The binder covered a surface of bacterial chorismate mutase where an exposed strand lies next to a helix. The strand offers backbone hydrogen bonds, while the side chains around it mix small hydrophobic patches with charged groups.

Target sequence: MVQCRGIRGATTVEANTAEAIVQATRELLLALVEANGVEPDQIASIIFTTTRDLTATFPAVAARELGWIHVPLLCAHEMDVPGAPMGVVRVLMHVNTEKSPREIRHVYLRGARVLRPEFGQDLTVLTEDRRGMGGAEQ

Starting binder, a 64-residue minibinder: GTYRRFREIARRLSRPGEPRLLITGPVPDPEDPSRRIYLYARIYASSEEEARRIAERAAERFLQ

Modelled complex:
């Protein structure tokens, strides 16, 4: 039976730039769908939060660039709790799946691994940027 | 589909080692060349250099 499941994730961003925010968010989104076997049409919604210091662009841009144009997206700043780490993008993804709650894999990358060590992934992301490779790619 | 084919190529090229999430793109979508997509796969390699070689070979095989 297909049911709605929530999938949590977070990562850190090295700098308050559009490029850094979008790249880190793309990594996180792809890690979430890879870990859970999710196809884009199974995604019901994605909520993004950033810490106050990340203002250069919306993390939702990453989902649009992936071609997930039919997925409802919402961005917000997270609560500004004293002592909470900065430079953080969080994701709450809702998906339609046959997986049970126990089968869901939450994903915490980069410096965000300290937020939820039990879900921390010691997984290094290797990104190959192919913009500008081959004559027709632009 | 398309993502499954790329992931299978990457899995076959993997070597013993630590896991890495390979992300490659943007590339033309074989199902709709007017679109660009990102390919992704979990790969295993013993070093960053080996992982990069696997990534290059996987993309080459996928793209021809």
């Amino acid at each position: 039976m297909v049911q709605c499941r929530g999938i949590r994730g977070a990562t850190t961003v090295e700098a308050n730039t559009a490029e850094a925010i979008v790249q880190a968010t793309r990594e996180l989104l792809l890690a979430l769908v890879e870990a859970n076997g999710v196809e884009p049409d199974q995604i019901a919604s994605i909520i993004f939060t950033t810490t106050r210091d990340l203002t250069a662009t919306f993390p939702a841009v990453a989902a649009r660039e992936l071609g997930w144009i039919h997925v409802p997206l919402l961005c917000a700043h997270e609560m500004d709790v004293p002592g909470a780490p900065m430079g953080v993008v969080r994701v709450l993804m809702h998906v339609n799946t046959e997986k049970s709650p126990r089968e869901i894999r939450h994903v915490y990358l980069r410096g965000a691994r300290v937020l939820r060590p039990e879900f921390g992934q010691d997984l290094t992301v290797l990104t190959e940027d192919r913009r500008g490779m081959g004559g027709a790619e632009q | 589909g398309t993502y499954r084919r790329f992931r299978e190529i990457a899995r076959r090229l993997s070597r013993p080692g630590e896991p890495r999430l390979l992300i490659t793109g943007p590339v033309p979508d074989p199902e709709d060349p007017s679109r660009r997509i990102y390919l992704y796969a979990r790969i295993y390699a013993s070093s960053e250099e080996e992982a990069r070689r696997i990534a290059e070979r996987a993309a080459e095989r996928f793209l021809q």

At the start, the binder's first strand paired with the target's strand and the following loop, from Thr124 to Arg130. Binder Leu21 and Ile23 reached across to the target helix bearing Glu27, Leu30, Ala31 and Glu34. Binder Tyr38, Tyr40 and Arg42 also met that helix, while the binder's second helix lay near target Leu126 and Glu128.

All structures and outcomes here were computed by a model, and none was measured. Each candidate was made by replacing binder residues in the reference, the best design up to that point, and was compared with it.

## Candidate 1

Arg42Lys + Ala55Tyr + Glu56Tyr ranked worse than the starting design. Binder Lys42 kept the salt bridge to target Glu34, and Tyr55 found no steady partner. Binder Tyr56 hydrogen-bonded to target Glu128 and lay against Gly132 and Met133. However, binder Thr24 lost its hydrogen bond to Glu128, and binder Gly25 lost its backbone bonds to Glu128 and Arg130. Fraying at this end of the strand pairing may have outweighed the new contacts.

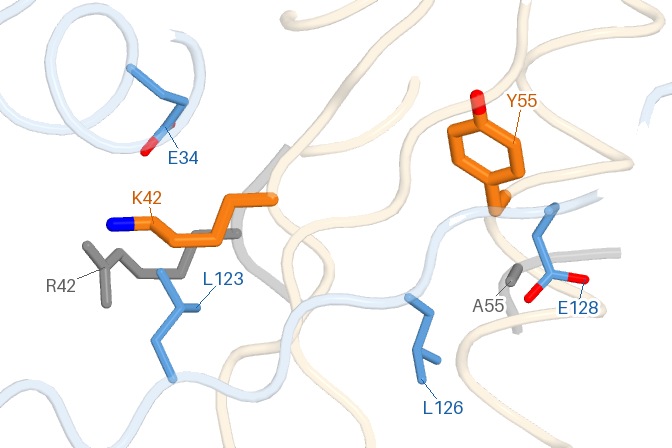
Arg42Lys and Ala55Tyr with target Glu34, Leu123, Leu126 and Glu128, showing old side chains in gray, new ones in orange and target residues in blue. Throughout, dashed lines are the polar contacts of just the one model drawn; the discussion ignores those that don't recur across predictions.

## Candidate 2

Predicted affinity decreased with Arg36Lys + Tyr40Trp + Ala59Ser. On the binder's second strand, Tyr40 had covered target Leu30, Val33 and Glu34, whereas tryptophan retained only Leu30. Binder Ser59 gained a hydrogen bond to target Glu128, and Lys36 only grazed target Glu65. A poorer fit of the larger ring is plausible, though it was not tested alone.

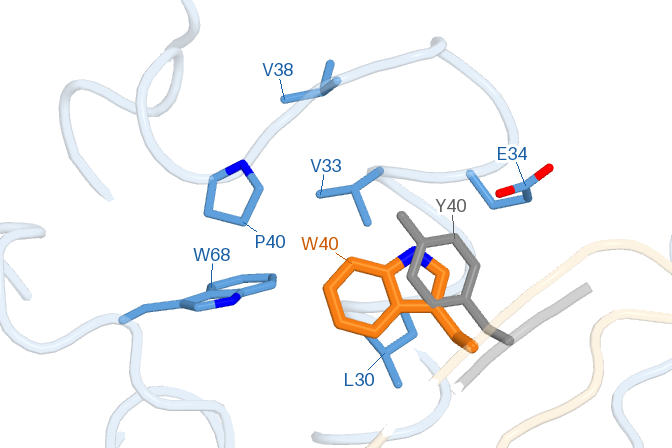
Tyr40Trp near target Leu30, Val33, Glu34 and Trp68.

## Candidate 3

Leu21Ala + Pro26Ala + Ala51Val brought a large predicted loss, and the model could not place the binder reliably. Binder Leu21 had sat among target Ala31, Glu34, Leu123 and Val125, a space alanine would leave mostly empty. Binder Pro26 had rested on target Arg131, while Ala51 had hardly reached target Leu126. The effects could not be separated.

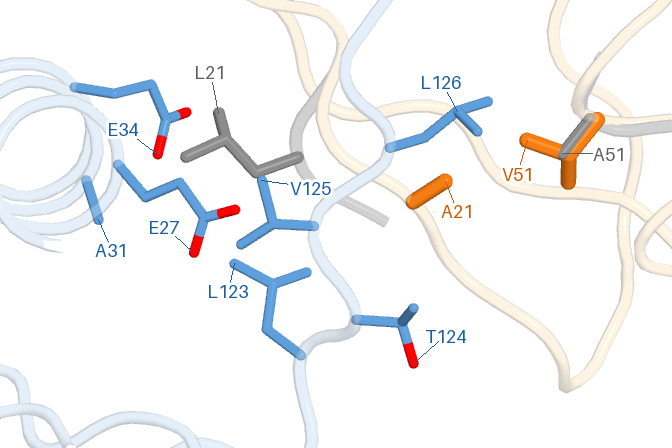
Leu21Ala and Ala51Val laid onto the earlier pose, near target Ala31, Glu34, Leu123, Val125 and Leu126.

## Candidate 4

Pro26Glu alone was predicted to destabilize the complex severely, leaving no dependable binding arrangement. The binder's proline had lain against target Arg131, just beyond the paired strand. Glutamate might seem a good partner for arginine, but proline also restricts the backbone, and that restraint may have held the end of the strand in position.

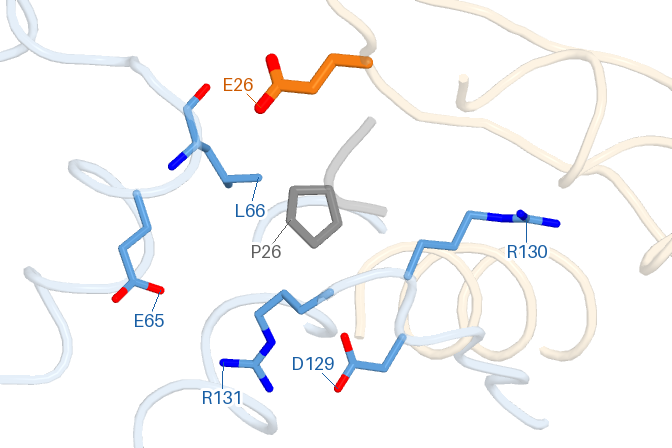
Pro26Glu laid onto the earlier pose, beside target Asp129, Arg130 and Arg131.

## Candidate 5

Pro19Glu + Leu21Ala + Ala55Phe ranked far worse, with the binder's placement uncertain. Binder Pro19 and Leu21 had both touched target Leu123, so the candidate gave up neighboring nonpolar contacts. Phenylalanine also added bulk where binder Ala55 had only brushed target Leu126 and Glu128. Shortening Leu21 was a suspect again, but still not an isolated cause.

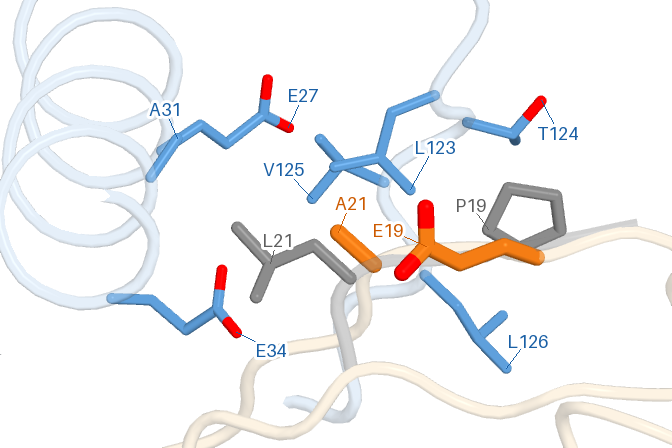
Leu21Ala and Pro19Glu laid onto the earlier pose, near target Ala31, Glu34, Leu123 and Val125.

## Candidate 6

Glu56Arg gave a predicted loss. Glu56, on the binder's second helix, had been close to the like charge of target Glu128, yet arginine formed no lasting contact in its place. Binder Leu22 also came away from target Leu126, and binder Thr24 shifted its hydrogen bond to the backbone of Glu128. Reversing a nearby charge was not enough to create a salt bridge.

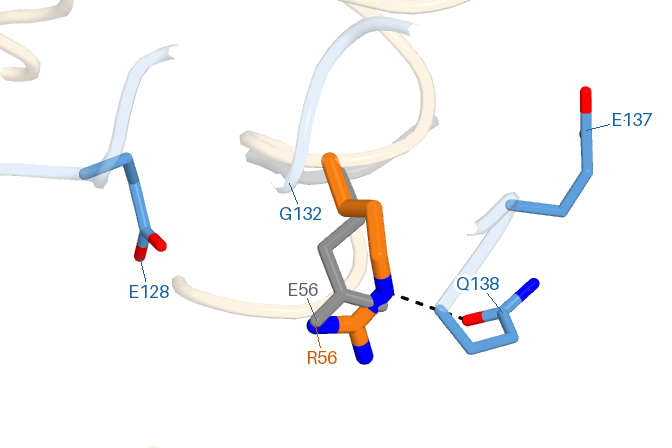
Glu56Arg with target Glu128, Gly132, Glu137 and Gln138.

## Candidate 7

With Arg20Tyr, predicted affinity increased, and this candidate became the reference. On the binder's first strand, arginine had touched only target Thr124, while tyrosine covered Leu126 as well. A flat ring probably suited this partly nonpolar face better than a flexible, charged chain. Binder Ile23 also reached target Thr127, binder Glu48 met Leu126, and binder Glu56 no longer crowded Glu128.

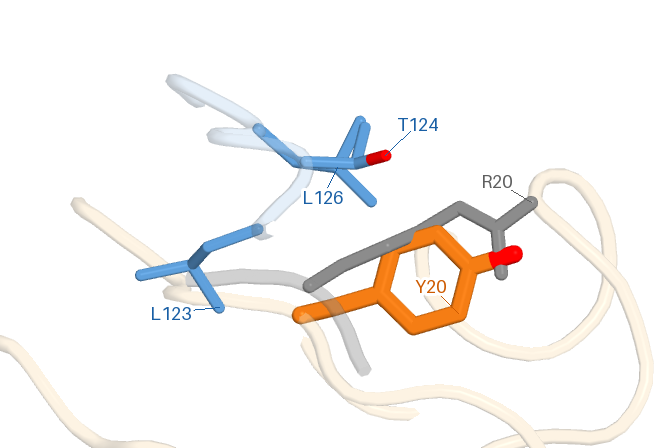
Arg20Tyr beside target Leu123, Thr124 and Leu126.

## Candidate 8

Arg61Glu left predicted affinity essentially unchanged and was not carried forward. Neither residue at this position on the binder's second helix made a steady target contact, which probably explains why the charge reversal mattered so little. Binder Ile23 lost its contact with target Thr127 at no evident cost.

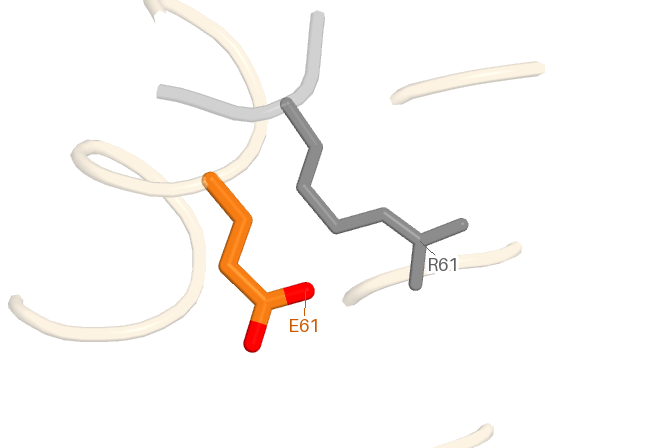
Arg61Glu, with no target residue close enough to be drawn.

## Candidate 9

Pro19Ala + Tyr20Asp + Leu21Met led to a steep predicted loss and no trustworthy model of the complex. Together, these binder residues had covered the target from Leu123 to Leu126. Aspartate is short, charged and poorly suited to strands, and methionine is more flexible than leucine, so several causes were possible.

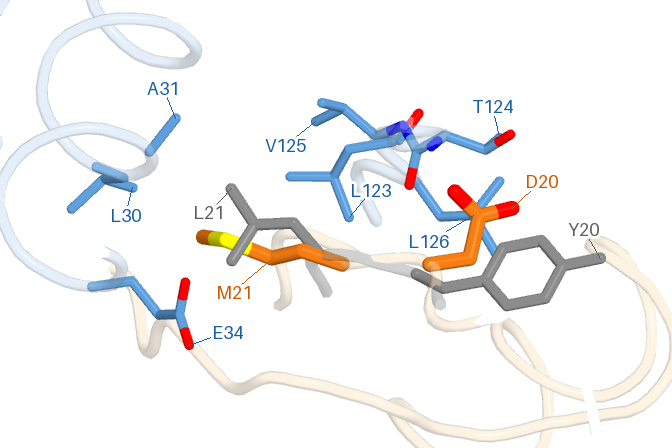
Leu21Met and Tyr20Asp laid onto the earlier pose, near target Ala31, Leu123, Thr124, Val125 and Leu126.

## Candidate 10

Tyr20Arg + Glu50Asp + Arg61Glu ranked far worse. The restored binder Arg20 touched target Thr124 but not Leu126, and the contacts of binder Ile23 with Thr127 and binder Glu48 with Leu126 disappeared. Binder positions 50 and 61 had no steady target partners. Since Arg61Glu had been neutral alone, losing the ring probably contributed, although aspartate could also have weakened the binder's helix.

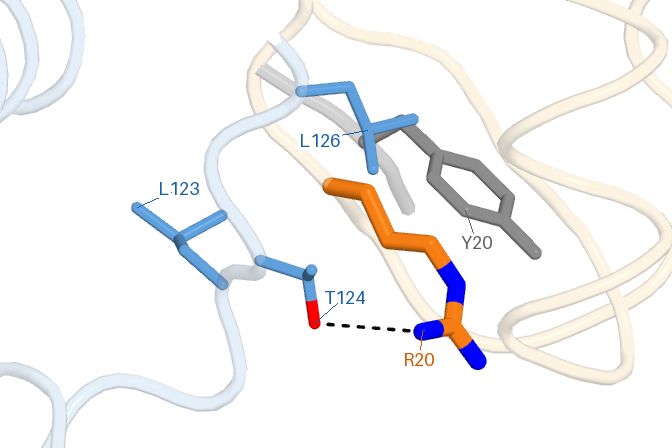
Tyr20Arg beside target Leu123, Thr124 and Leu126.

## Candidate 11

Predicted affinity fell sharply with Arg35Gln + Tyr38Gln + Leu63Tyr, and the model settled on no reliable arrangement. Tyr38, in a binder loop, had rested against target Arg26 and Leu66, and glutamine lacks its broad aromatic face. Binder Arg35 had held no steady contact, and Leu63 had only skimmed target Arg130. That made Tyr38Gln the likeliest cause, without establishing it.

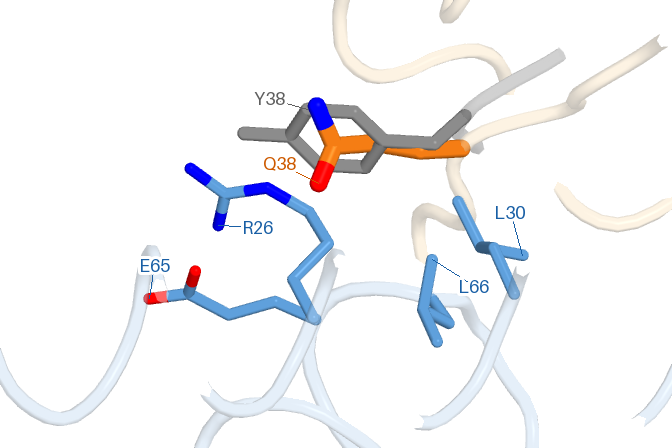
Tyr38Gln laid onto the earlier pose, near target Arg26, Leu30, Glu65 and Leu66.

## Candidate 12

Tyr20Trp + Thr24Leu + Glu56Arg was predicted to destabilize the complex greatly. The binder adopted a different pose, with Trp20 on target Val125 and Thr127 instead of Thr124 and Leu126. Binder position 24 moved from target Glu128 to Leu123, and binder Arg56 met target Leu115. The larger strand side chains may not have fitted the original pairing, though Glu56Arg had already ranked worse alone.

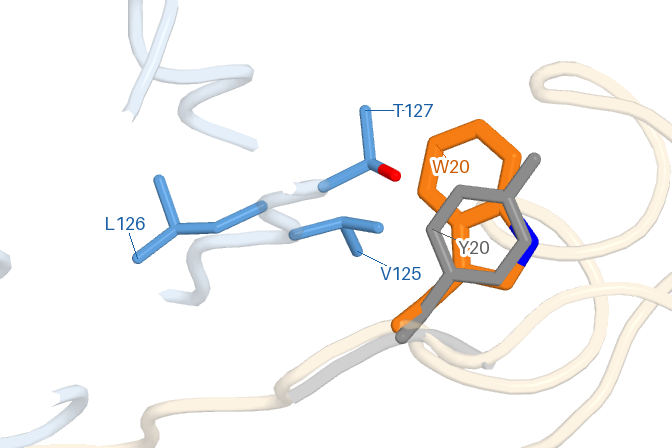
Tyr20Trp with the old binder laid onto the new pose, near target Val125, Leu126 and Thr127.

## Candidate 13

Ile37Trp produced a large predicted loss, with no convincing placement of the binder. Binder Ile37 had made no steady target contact, so the contacts did not explain the result. The bulky ring may have disturbed the binder's own loop, which also carries Tyr38.

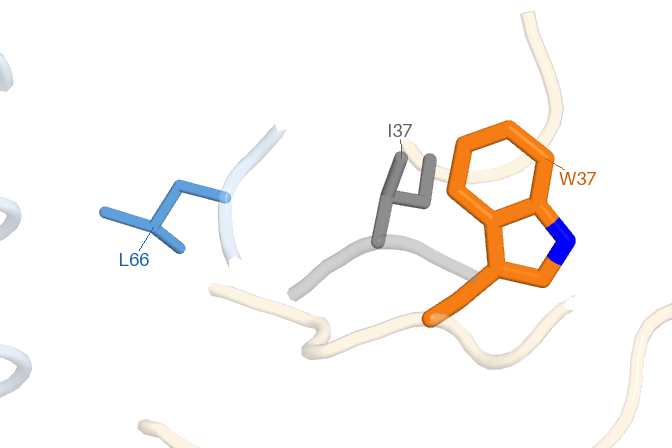
Ile37Trp near target Leu66.

## Candidate 14

Pro26Gln ranked far worse, and the model could not confidently locate the binder on the target. Like glutamate earlier, glutamine replaced the rigid ring that had lain against target Arg131. With a neutral and an acidic side chain faring alike, the loss of proline seemed a better explanation than charge.

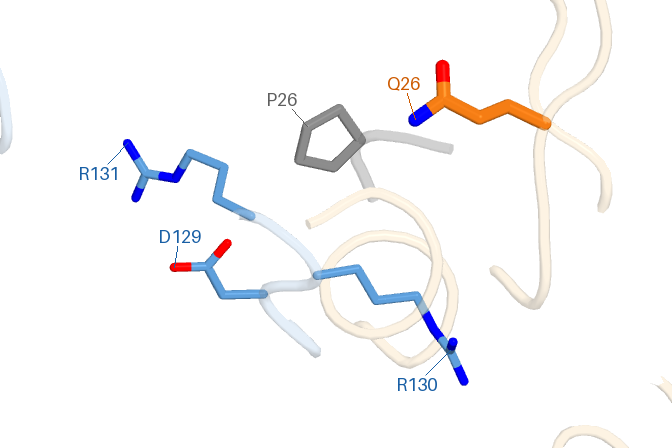
Pro26Gln laid onto the earlier pose, beside target Asp129, Arg130 and Arg131.

## Candidate 15

Pro16Glu + Thr24Val + Ala55Arg delivered a large predicted gain and became the reference, with Tyr20 retained. Binder Ala55 had scarcely reached target Glu128, whereas arginine lay along it, formed a salt bridge with it and hydrogen-bonded to the backbone of target Thr127. Binder Val24 traded threonine's hydrogen bond to Glu128 for packing against Glu128 and Arg130, while keeping a branched shape that suits strands. Binder position 16 had no steady contact before or after. Arg55 and Val24 may have worked together around Glu128, but no replacement was isolated.

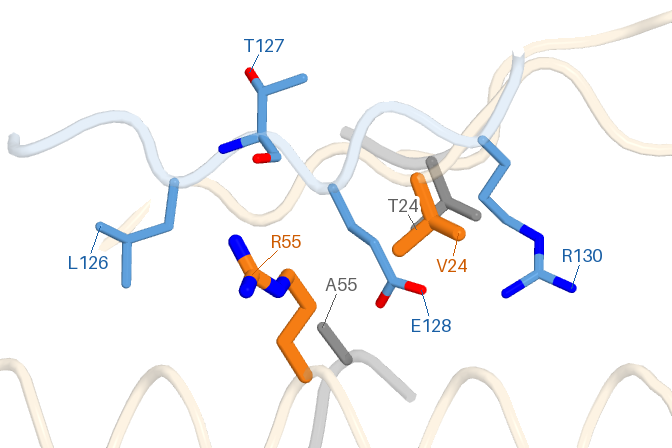
Thr24Val and Ala55Arg with target Leu126, Thr127, Glu128 and Arg130.

## Candidate 16

Arg42Tyr + Ala51Arg + Arg52Lys caused a steep drop in predicted affinity and left the binding mode unresolved. Binder Arg42 had touched target Leu123 and formed a salt bridge with Glu34, which tyrosine cannot do. The other replacements altered the binder's helix beside target Leu126, where Arg52 had rested and Ala51 had barely reached. Either region could have been responsible.

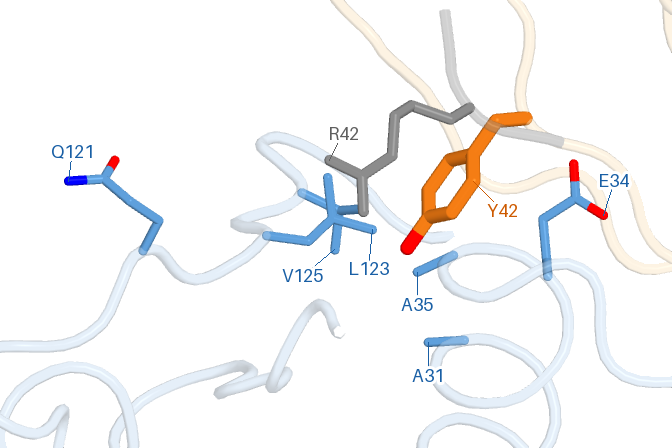
Arg42Tyr near target Ala31, Glu34, Ala35 and Leu123.

## Candidate 17

Gly25Ala ranked far worse, and no reliable complex emerged. Binder Gly25 had closed the strand pairing through backbone hydrogen bonds with target Glu128 and Arg130. Alanine has the same backbone groups, so its methyl group probably either crowded the site or disfavored a conformation open to glycine.

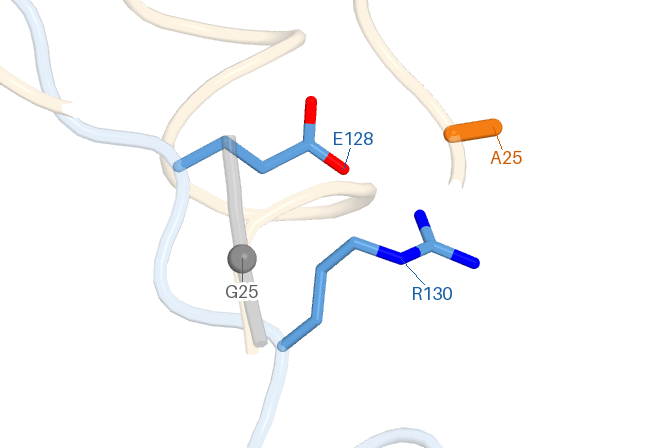
Gly25Ala laid onto the earlier pose, beside target Glu128 and Arg130.

## Candidate 18

Leu21Phe resulted in a large predicted loss. The binder's phenylalanine kept leucine's contacts with target Ala31, Glu34, Leu123 and Val125, preserved the backbone bonds and added Leu30. Binder Arg42 also gained a hydrogen bond to target Gln121. These contacts did not account for the decline, though the rigid ring may have fitted the space less comfortably than leucine.

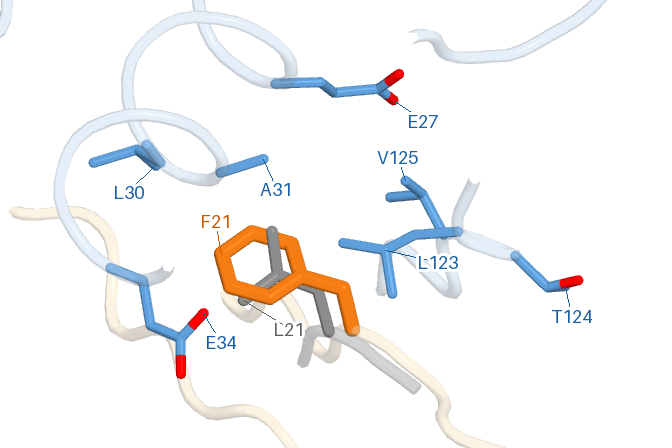
Leu21Phe among target Leu30, Ala31, Glu34, Leu123 and Val125.

## Candidate 19

Tyr20Glu was predicted to destabilize the complex severely, and the binder's position became uncertain. The replacement removed the ring over target Thr124 and Leu126 and put a carboxylate by a partly nonpolar patch on an acidic stretch of the target. Lost packing and unfavorable charge could both have contributed, consistent with the candidate containing Tyr20Asp.

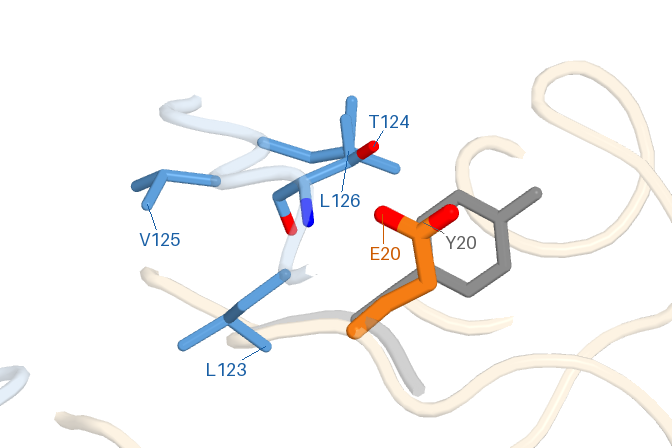
Tyr20Glu laid onto the earlier pose, beside target Leu123, Thr124, Val125 and Leu126.

## What the predictions favor

The best design was candidate 15, carrying Pro16Glu + Arg20Tyr + Thr24Val + Ala55Arg. It ranked far better than the start, and its interface was predicted with confidence.

Final sequence: GTYRRFREIARRLSREGEPYLLIVGPVPDPEDPSRRIYLYARIYASSEEEARRIRERAAERFLQ

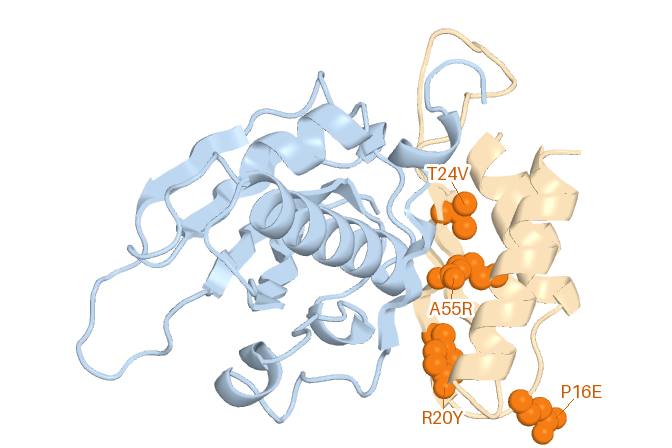
The final complex, with the target in pale blue, the binder in pale orange and side chains that differ from the start as orange spheres.

The predictions favored a binder strand paired with target Thr124 through Arg130, using the backbones of binder positions 21, 23 and 25. On one face, Leu21 and Ile23 supplied branched hydrophobic side chains between the target's strand and helix. On the other, Tyr20 covered target Thr124 and Leu126. Gly25 and Pro26 finished the strand, and every candidate that altered either ranked far worse.

Around target Glu128, the favored combination was a small branched residue at binder position 24 and arginine at 55. Along the target helix, the best design retained binder Tyr38 against Arg26 and Leu66, Tyr40 against Leu30, Val33 and Glu34, and a positive side chain at 42 for Glu34. The evidence for these five positions came only from combined replacements.

The predictions argued against acidic residues at binder position 20, phenylalanine at 21, tryptophan at 37 and arginine at 56. Alanine at 21 and tryptophan at 20 or 40 also appeared only in candidates that ranked lower, though never alone. Added bulk or extra contacts did not ensure a predicted gain, and both improvements kept the strand pairing intact while fitting side chains to the surface beside it.